Antibody variants against a glutathione S-transferase

The target was a glutathione S-transferase from Pseudomonadota: MITFYTYPGPNSRKAQIMLEESGEAYETRTVDITKGEQFDPAYLRISPNNKIPAIVDHTPSGDVPVFETAAILIYLAEKTRRLLPAAGPGRIDVMAWLVWGTGGVGGTLPQLHHYADLPERVPGTVERFATEAVRLFNVLERRLKDREYICGDYSIADIPTFCSAAGWLGRVRELSDGKLGETPAIDRWLKAVASRPAVKRVG

The starting antibody Fv, with each chain numbered sequentially, was: VH: QVQLVQSGAEVKKPGASVKVSCKASGYVDIFSSVHWVRQAPGQGLEWMGRISILTGYTKYAPRLQDRVTMTRDTSTSTVYMELSSLRSEDTAVYYCARGQGEEPMAYWGQGTTVTVSS VL: DVVMTQSPLSLPVTLGQPASISCKSSQSLLDLYGNNLLHWFQQRPGQSPRRLIYKASNRASGVPDRFSGSGSGTDFTLKISRVEAEDVGVYYCMQSLYEPLTFGQGTRLEIK

All structures and binding effects described here were predicted by computation, and none was measured.

The first candidate changed VL glutamate 99 to aspartate, in CDR-L3, and predicted binding was greatly improved. Both side chains rested against target Pro60, so the differences lay elsewhere. VL Ser96 added a backbone hydrogen bond and packing with target Ser61, and VH Thr55 reached target Val56, while VH Phe31 lost its packing with target Asp63 and VH Arg50 its bond to target Thr59. The shorter acid may have let the target loop settle closer to CDR-L3. This candidate became the parent.

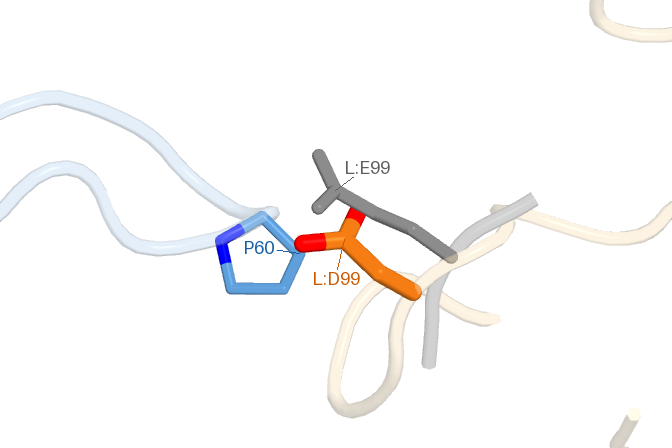
VL glutamate 99 to aspartate beside target Pro60, with the old side chain gray, the new one orange and the target blue. Throughout, dashed lines are the polar contacts of just the one model drawn; the description keeps to bonds found in a majority of the models.

Substituting VH serine 33 to arginine, in CDR-H1, left predicted binding unchanged. Serine had scarcely reached target Asp63, whereas arginine formed a salt bridge with it and hydrogen-bonded to the backbone of target Thr59 and Pro60. However, VH Phe31, VH Arg50 and VL Ser96 each lost a hydrogen bond, which probably offset the gain. The parent was kept.

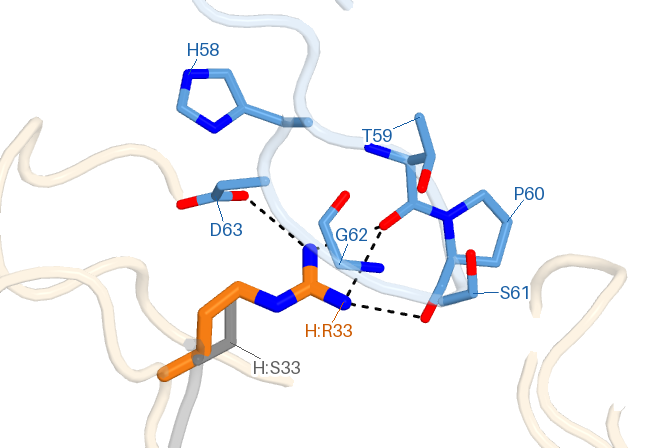
VH serine 33 to arginine, with target His58 through Asp63.

The next candidate paired VL leucine 32 to phenylalanine with VL serine 96 to asparagine, and the modelled interaction stayed about the same. In CDR-L1, the ring lay against target Glu78 instead of Lys79 and Arg81. In CDR-L3, asparagine kept a backbone hydrogen bond and packing with target Ser61 but lacked the serine's side-chain bond. Neither substitution was retained.

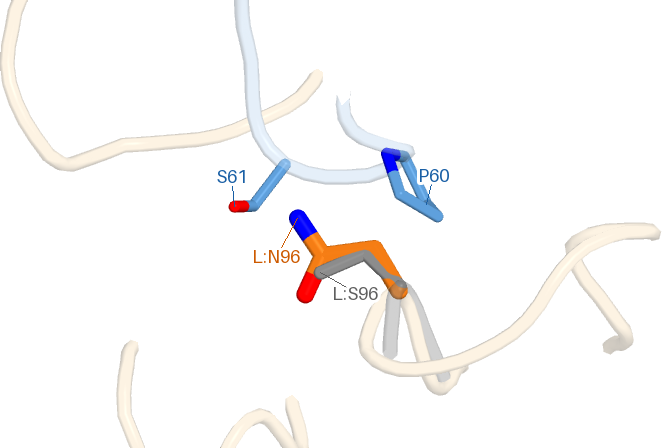
VL serine 96 to asparagine, with target Pro60 and Ser61.

Changing VL tyrosine 33 to tryptophan made no clear difference to predicted binding. This CDR-L1 tyrosine only grazed target Tyr75 and Glu78, and the larger indole packed against Tyr75. That contact alone was apparently too little to matter, and the parent stood.

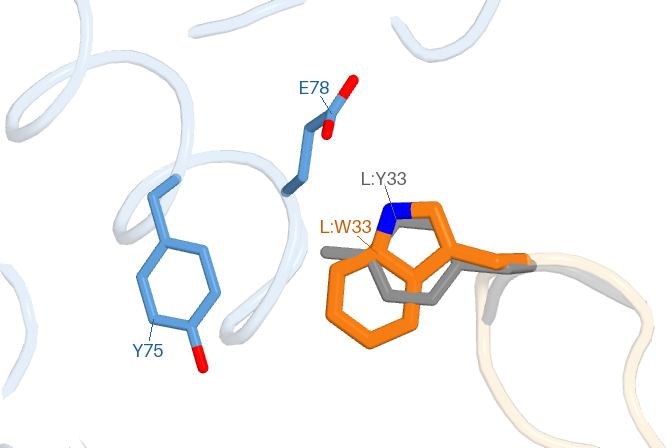
VL tyrosine 33 to tryptophan, with target Tyr75 and Glu78.

With VL leucine 32 to isoleucine, the modelled interaction was neither stronger nor weaker. Like phenylalanine, isoleucine traded target Lys79 and Arg81 for Glu78, seemingly an even exchange, and it was set aside.

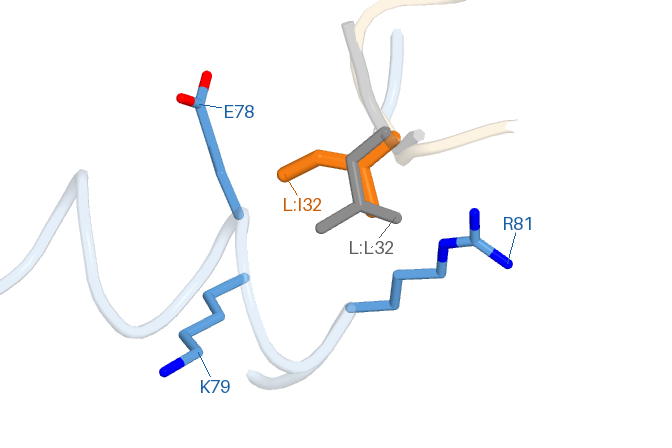
VL leucine 32 to isoleucine, with target Glu78, Lys79 and Arg81.

VH aspartate 29 to phenylalanine and VH leucine 54 to phenylalanine together left predicted binding where it was. VH position 29, in CDR-H1, made no lasting target contact with either residue. In CDR-H2, VH Phe54 extended the contact with target Ile46 along the helix to Ala42 and Arg45, and VH Phe31 also met Ile46. The contacts did not explain why this wider coverage brought no benefit. Both substitutions were dropped.

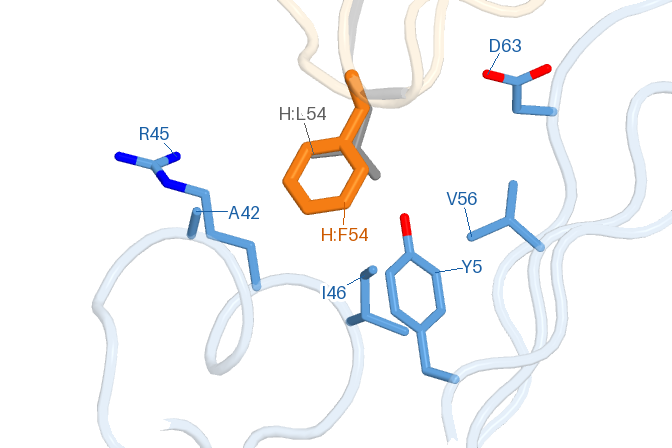
VH leucine 54 to phenylalanine, with target residues including Ala42, Arg45 and Ile46.

A candidate carrying VL leucine 32 to serine matched the parent in predicted binding and did not replace it. Serine gave up packing with target Lys79, stayed against Arg81 and hydrogen-bonded to the backbone of Glu78. Its neighbor, VL Tyr33, gained packing and a hydrogen bond with Glu78. The new contacts may simply have balanced the lost nonpolar surface.

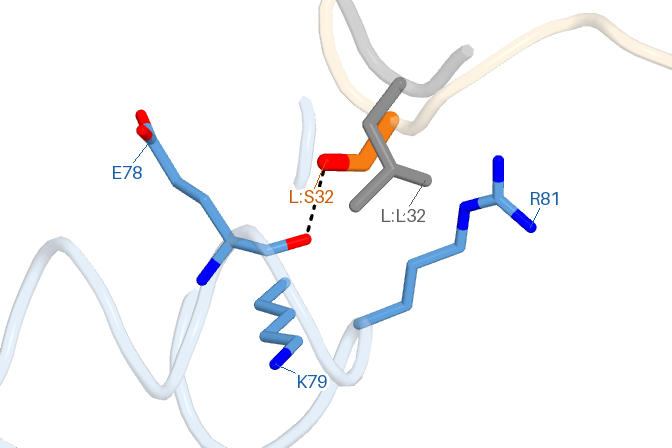
VL leucine 32 to serine, with target Glu78, Lys79 and Arg81.

Substituting VL leucine 37 to phenylalanine, in CDR-L1, did not appreciably alter the modelled interaction. The ring closed a gap to target Ser61, VL Leu32 shifted from target Lys79 to Glu78, and VL Tyr33 bonded to Glu78. These adjustments appeared to offer no net advantage, and leucine stayed.

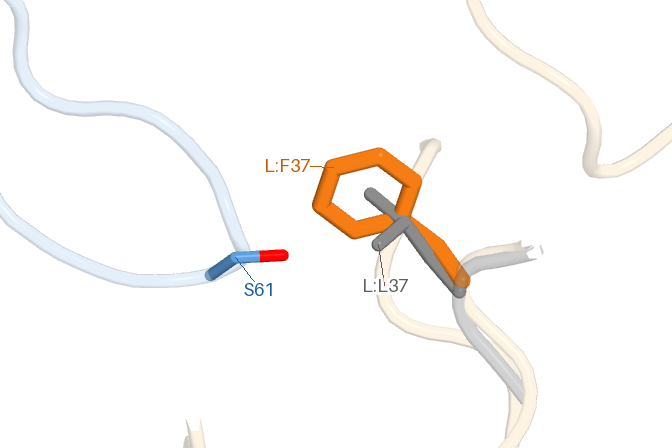
VL leucine 37 to phenylalanine, with target Ser61.

Changing VH leucine 54 to isoleucine made the modelled interaction stronger. Both isomers lay against target Ile46, and the only new contact was the return of packing between VH Phe31 and target Asp63. Since the larger phenylalanine had shown no benefit in its paired candidate, shape probably mattered more than size: branching near the backbone may have suited this hydrophobic spot. This candidate became the parent.

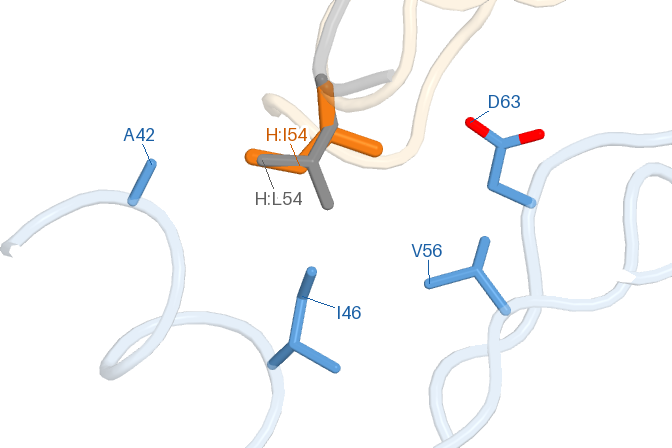
VH leucine 54 to isoleucine, with target Ala42, Ile46, Val56 and Asp63.

When VH threonine 55 to phenylalanine was combined with VL tyrosine 98 to phenylalanine, predicted binding was sharply reduced. The CDR-H2 threonine had made a backbone hydrogen bond with target Arg29 and a further bond with His58. Phenylalanine lost both while spreading onto target Tyr5, Ile46 and Asp63, and VH Ile54 lost its hold on Ile46. VL residue 98 remained at the fringe of target Pro60. Crowding and lost hydrogen bonds in CDR-H2 were the likelier cause, although the substitutions were not tested separately. The pair was discarded.

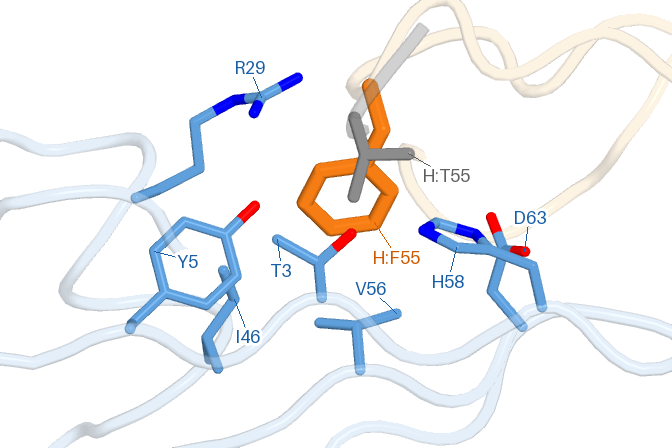
VH threonine 55 to phenylalanine, with target residues including Tyr5, Arg29, Ile46 and His58.

With VH arginine 50 to tryptophan, in CDR-H2, the modelled interaction became much weaker. Arginine had donated a hydrogen bond to the backbone of target His58. Tryptophan instead lay across target His58, Thr59 and Pro60, and VL Ser96 lost its packing and hydrogen bonds with target Ser61. The rigid ring may have displaced a loop that both antibody chains held. Arginine was retained.

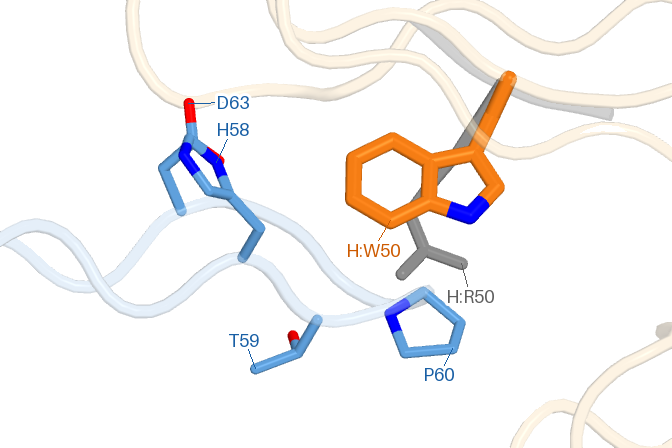
VH arginine 50 to tryptophan, with target His58, Thr59, Pro60 and Asp63.

VL tyrosine 33 to tryptophan was tried again on the current parent, and predicted binding was unchanged. Here the indole, like the tyrosine, only skimmed target Tyr75 and Glu78, and the candidate was set aside.

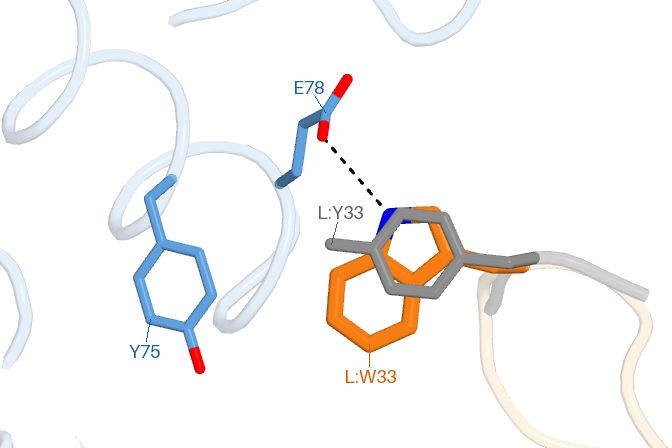
VL tyrosine 33 to tryptophan, with target Tyr75 and Glu78.

Changing VL leucine 97 to phenylalanine had no evident effect on the modelled interaction. Neither side chain at this CDR-L3 position made more than marginal contact with target Pro60, although VL Tyr33 gained a hydrogen bond to target Glu78. The parent remained.

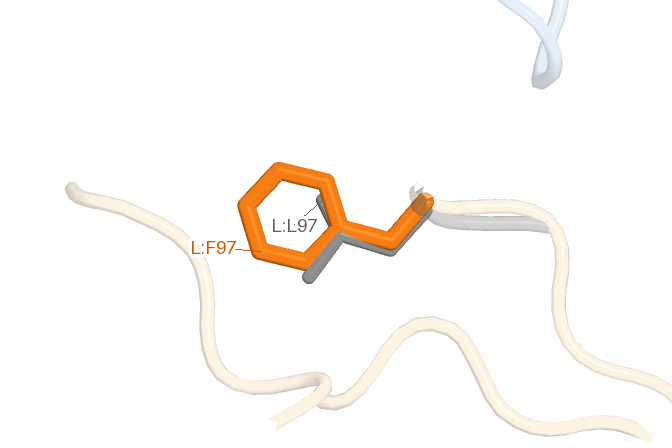
VL leucine 97 to phenylalanine, with no target residue near enough to be drawn.

VL leucine 32 to serine, repeated on this parent, left predicted binding level. Serine again exchanged packing with target Lys79 for a bond to the Glu78 backbone, and VL Tyr33 again engaged Glu78. VL Asp31 added a backbone hydrogen bond with target Arg81, but the candidate did not displace the parent.

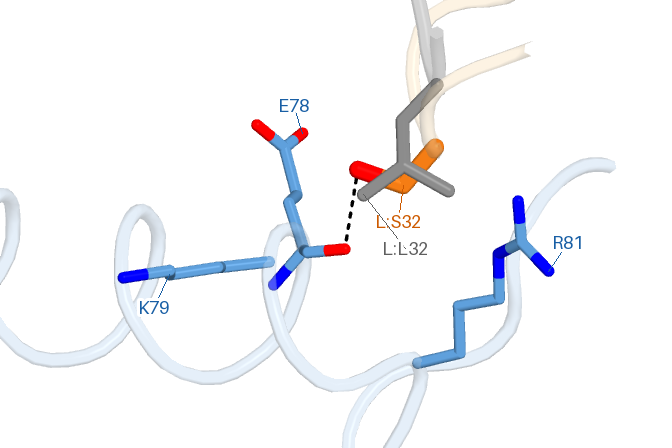
VL leucine 32 to serine, with target Glu78, Lys79 and Arg81.

After substitution of VH isoleucine 30 to proline, in CDR-H1, the modelled interaction held steady. Proline largely withdrew from target Arg45, suggesting that the isoleucine's packing there contributed little. The substitution was not carried forward.

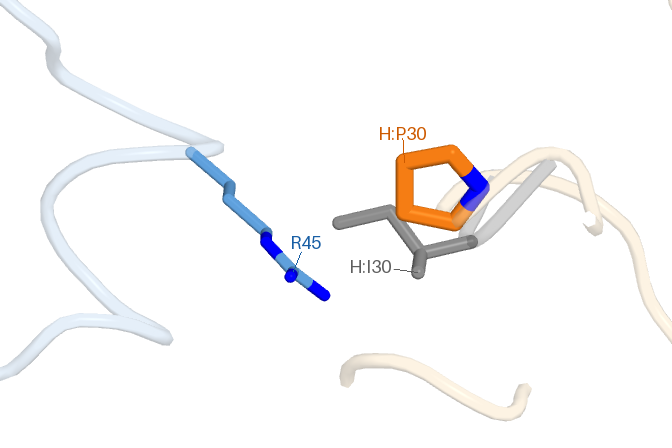
VH isoleucine 30 to proline, with target Arg45.

Combining VL leucine 32 to serine with VL tyrosine 33 to tryptophan improved predicted binding. Serine hydrogen-bonded to the backbone of target Glu78 and Lys79 while preserving the leucine's contacts with Lys79 and Arg81. Tryptophan now lay against target Tyr75, Glu78 and Lys79 and hydrogen-bonded to Glu78, and VL Asp31 made its backbone bond with target Arg81. Each substitution alone had been neutral on this same parent, so the gain required both. The small serine probably let CDR-L1 approach the end of the target helix closely enough to seat the indole. This candidate became the parent.

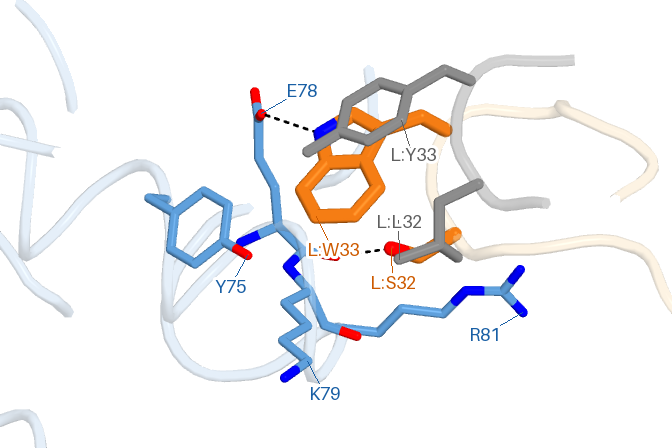
VL leucine 32 to serine and tyrosine 33 to tryptophan, with target Tyr75, Glu78, Lys79 and Arg81.

Pairing VL serine 32 to arginine with VL aspartate 99 to leucine made the modelled interaction far weaker. Arginine lost the bond to the target Glu78 backbone and placed a positive charge beside target Arg81. VL Asp31 lost its bond to Arg81, and VL Trp33 its packing with Glu78. Leucine still touched target Pro60 but removed the acid, while VH Arg50 switched from target His58 to Thr59 and gained a salt bridge with Asp63. Charge repulsion was a plausible cause, but either substitution could have contributed. Neither was kept.

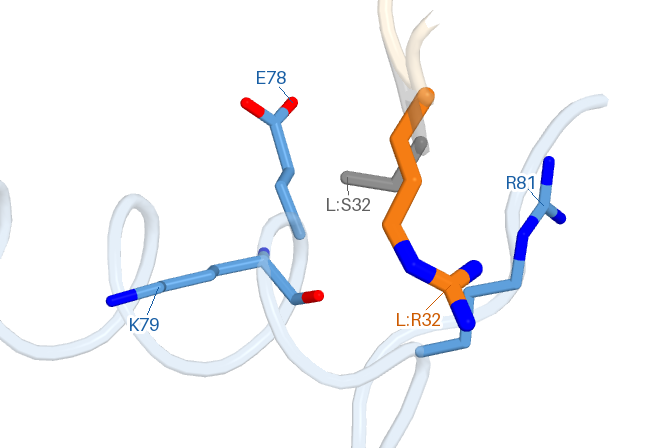
VL serine 32 to arginine, with target Glu78, Lys79 and Arg81.

The best design carried VH Ile54 with VL Ser32, Trp33 and Asp99, and its predicted binding was greatly improved over the start: VH: QVQLVQSGAEVKKPGASVKVSCKASGYVDIFSSVHWVRQAPGQGLEWMGRISIITGYTKYAPRLQDRVTMTRDTSTSTVYMELSSLRSEDTAVYYCARGQGEEPMAYWGQGTTVTVSS VL: DVVMTQSPLSLPVTLGQPASISCKSSQSLLDSWGNNLLHWFQQRPGQSPRRLIYKASNRASGVPDRFSGSGSGTDFTLKISRVEAEDVGVYYCMQSLYDPLTFGQGTRLEIK

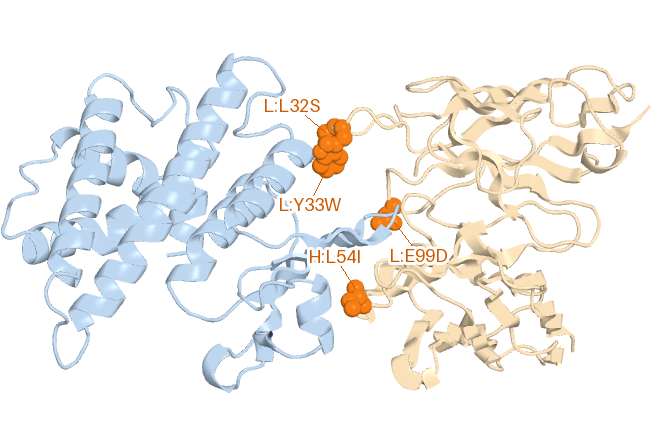
The whole complex, with the target pale blue, the antibody pale orange and the side chains that differ from the start as orange spheres.

The predictions favored a binder that held the target's His58 to Asp63 segment with both chains. VH Phe31 supplied packing and a backbone hydrogen bond, while VH Arg50, Ser52 and Thr55 and VL Ser96 supplied polar side chains for hydrogen bonding. Beside target Pro60, the short acid VL Asp99 was preferred to glutamate. Target Ile46 was best matched by a compact, branched hydrophobic residue at VH position 54. The target surface from Tyr75 to Arg81 favored a small hydrogen-bonding residue at VL position 32 together with tryptophan at 33.

The models argued against a bulky aromatic at VH position 50. Less certainly, because the substitutions came in pairs, they also argued against one at VH position 55, a positive charge near target Arg81, and removal of the acid at VL position 99. Enlarging a side chain did not by itself improve predicted binding, which instead favored close fit with the central hydrogen bonds largely preserved.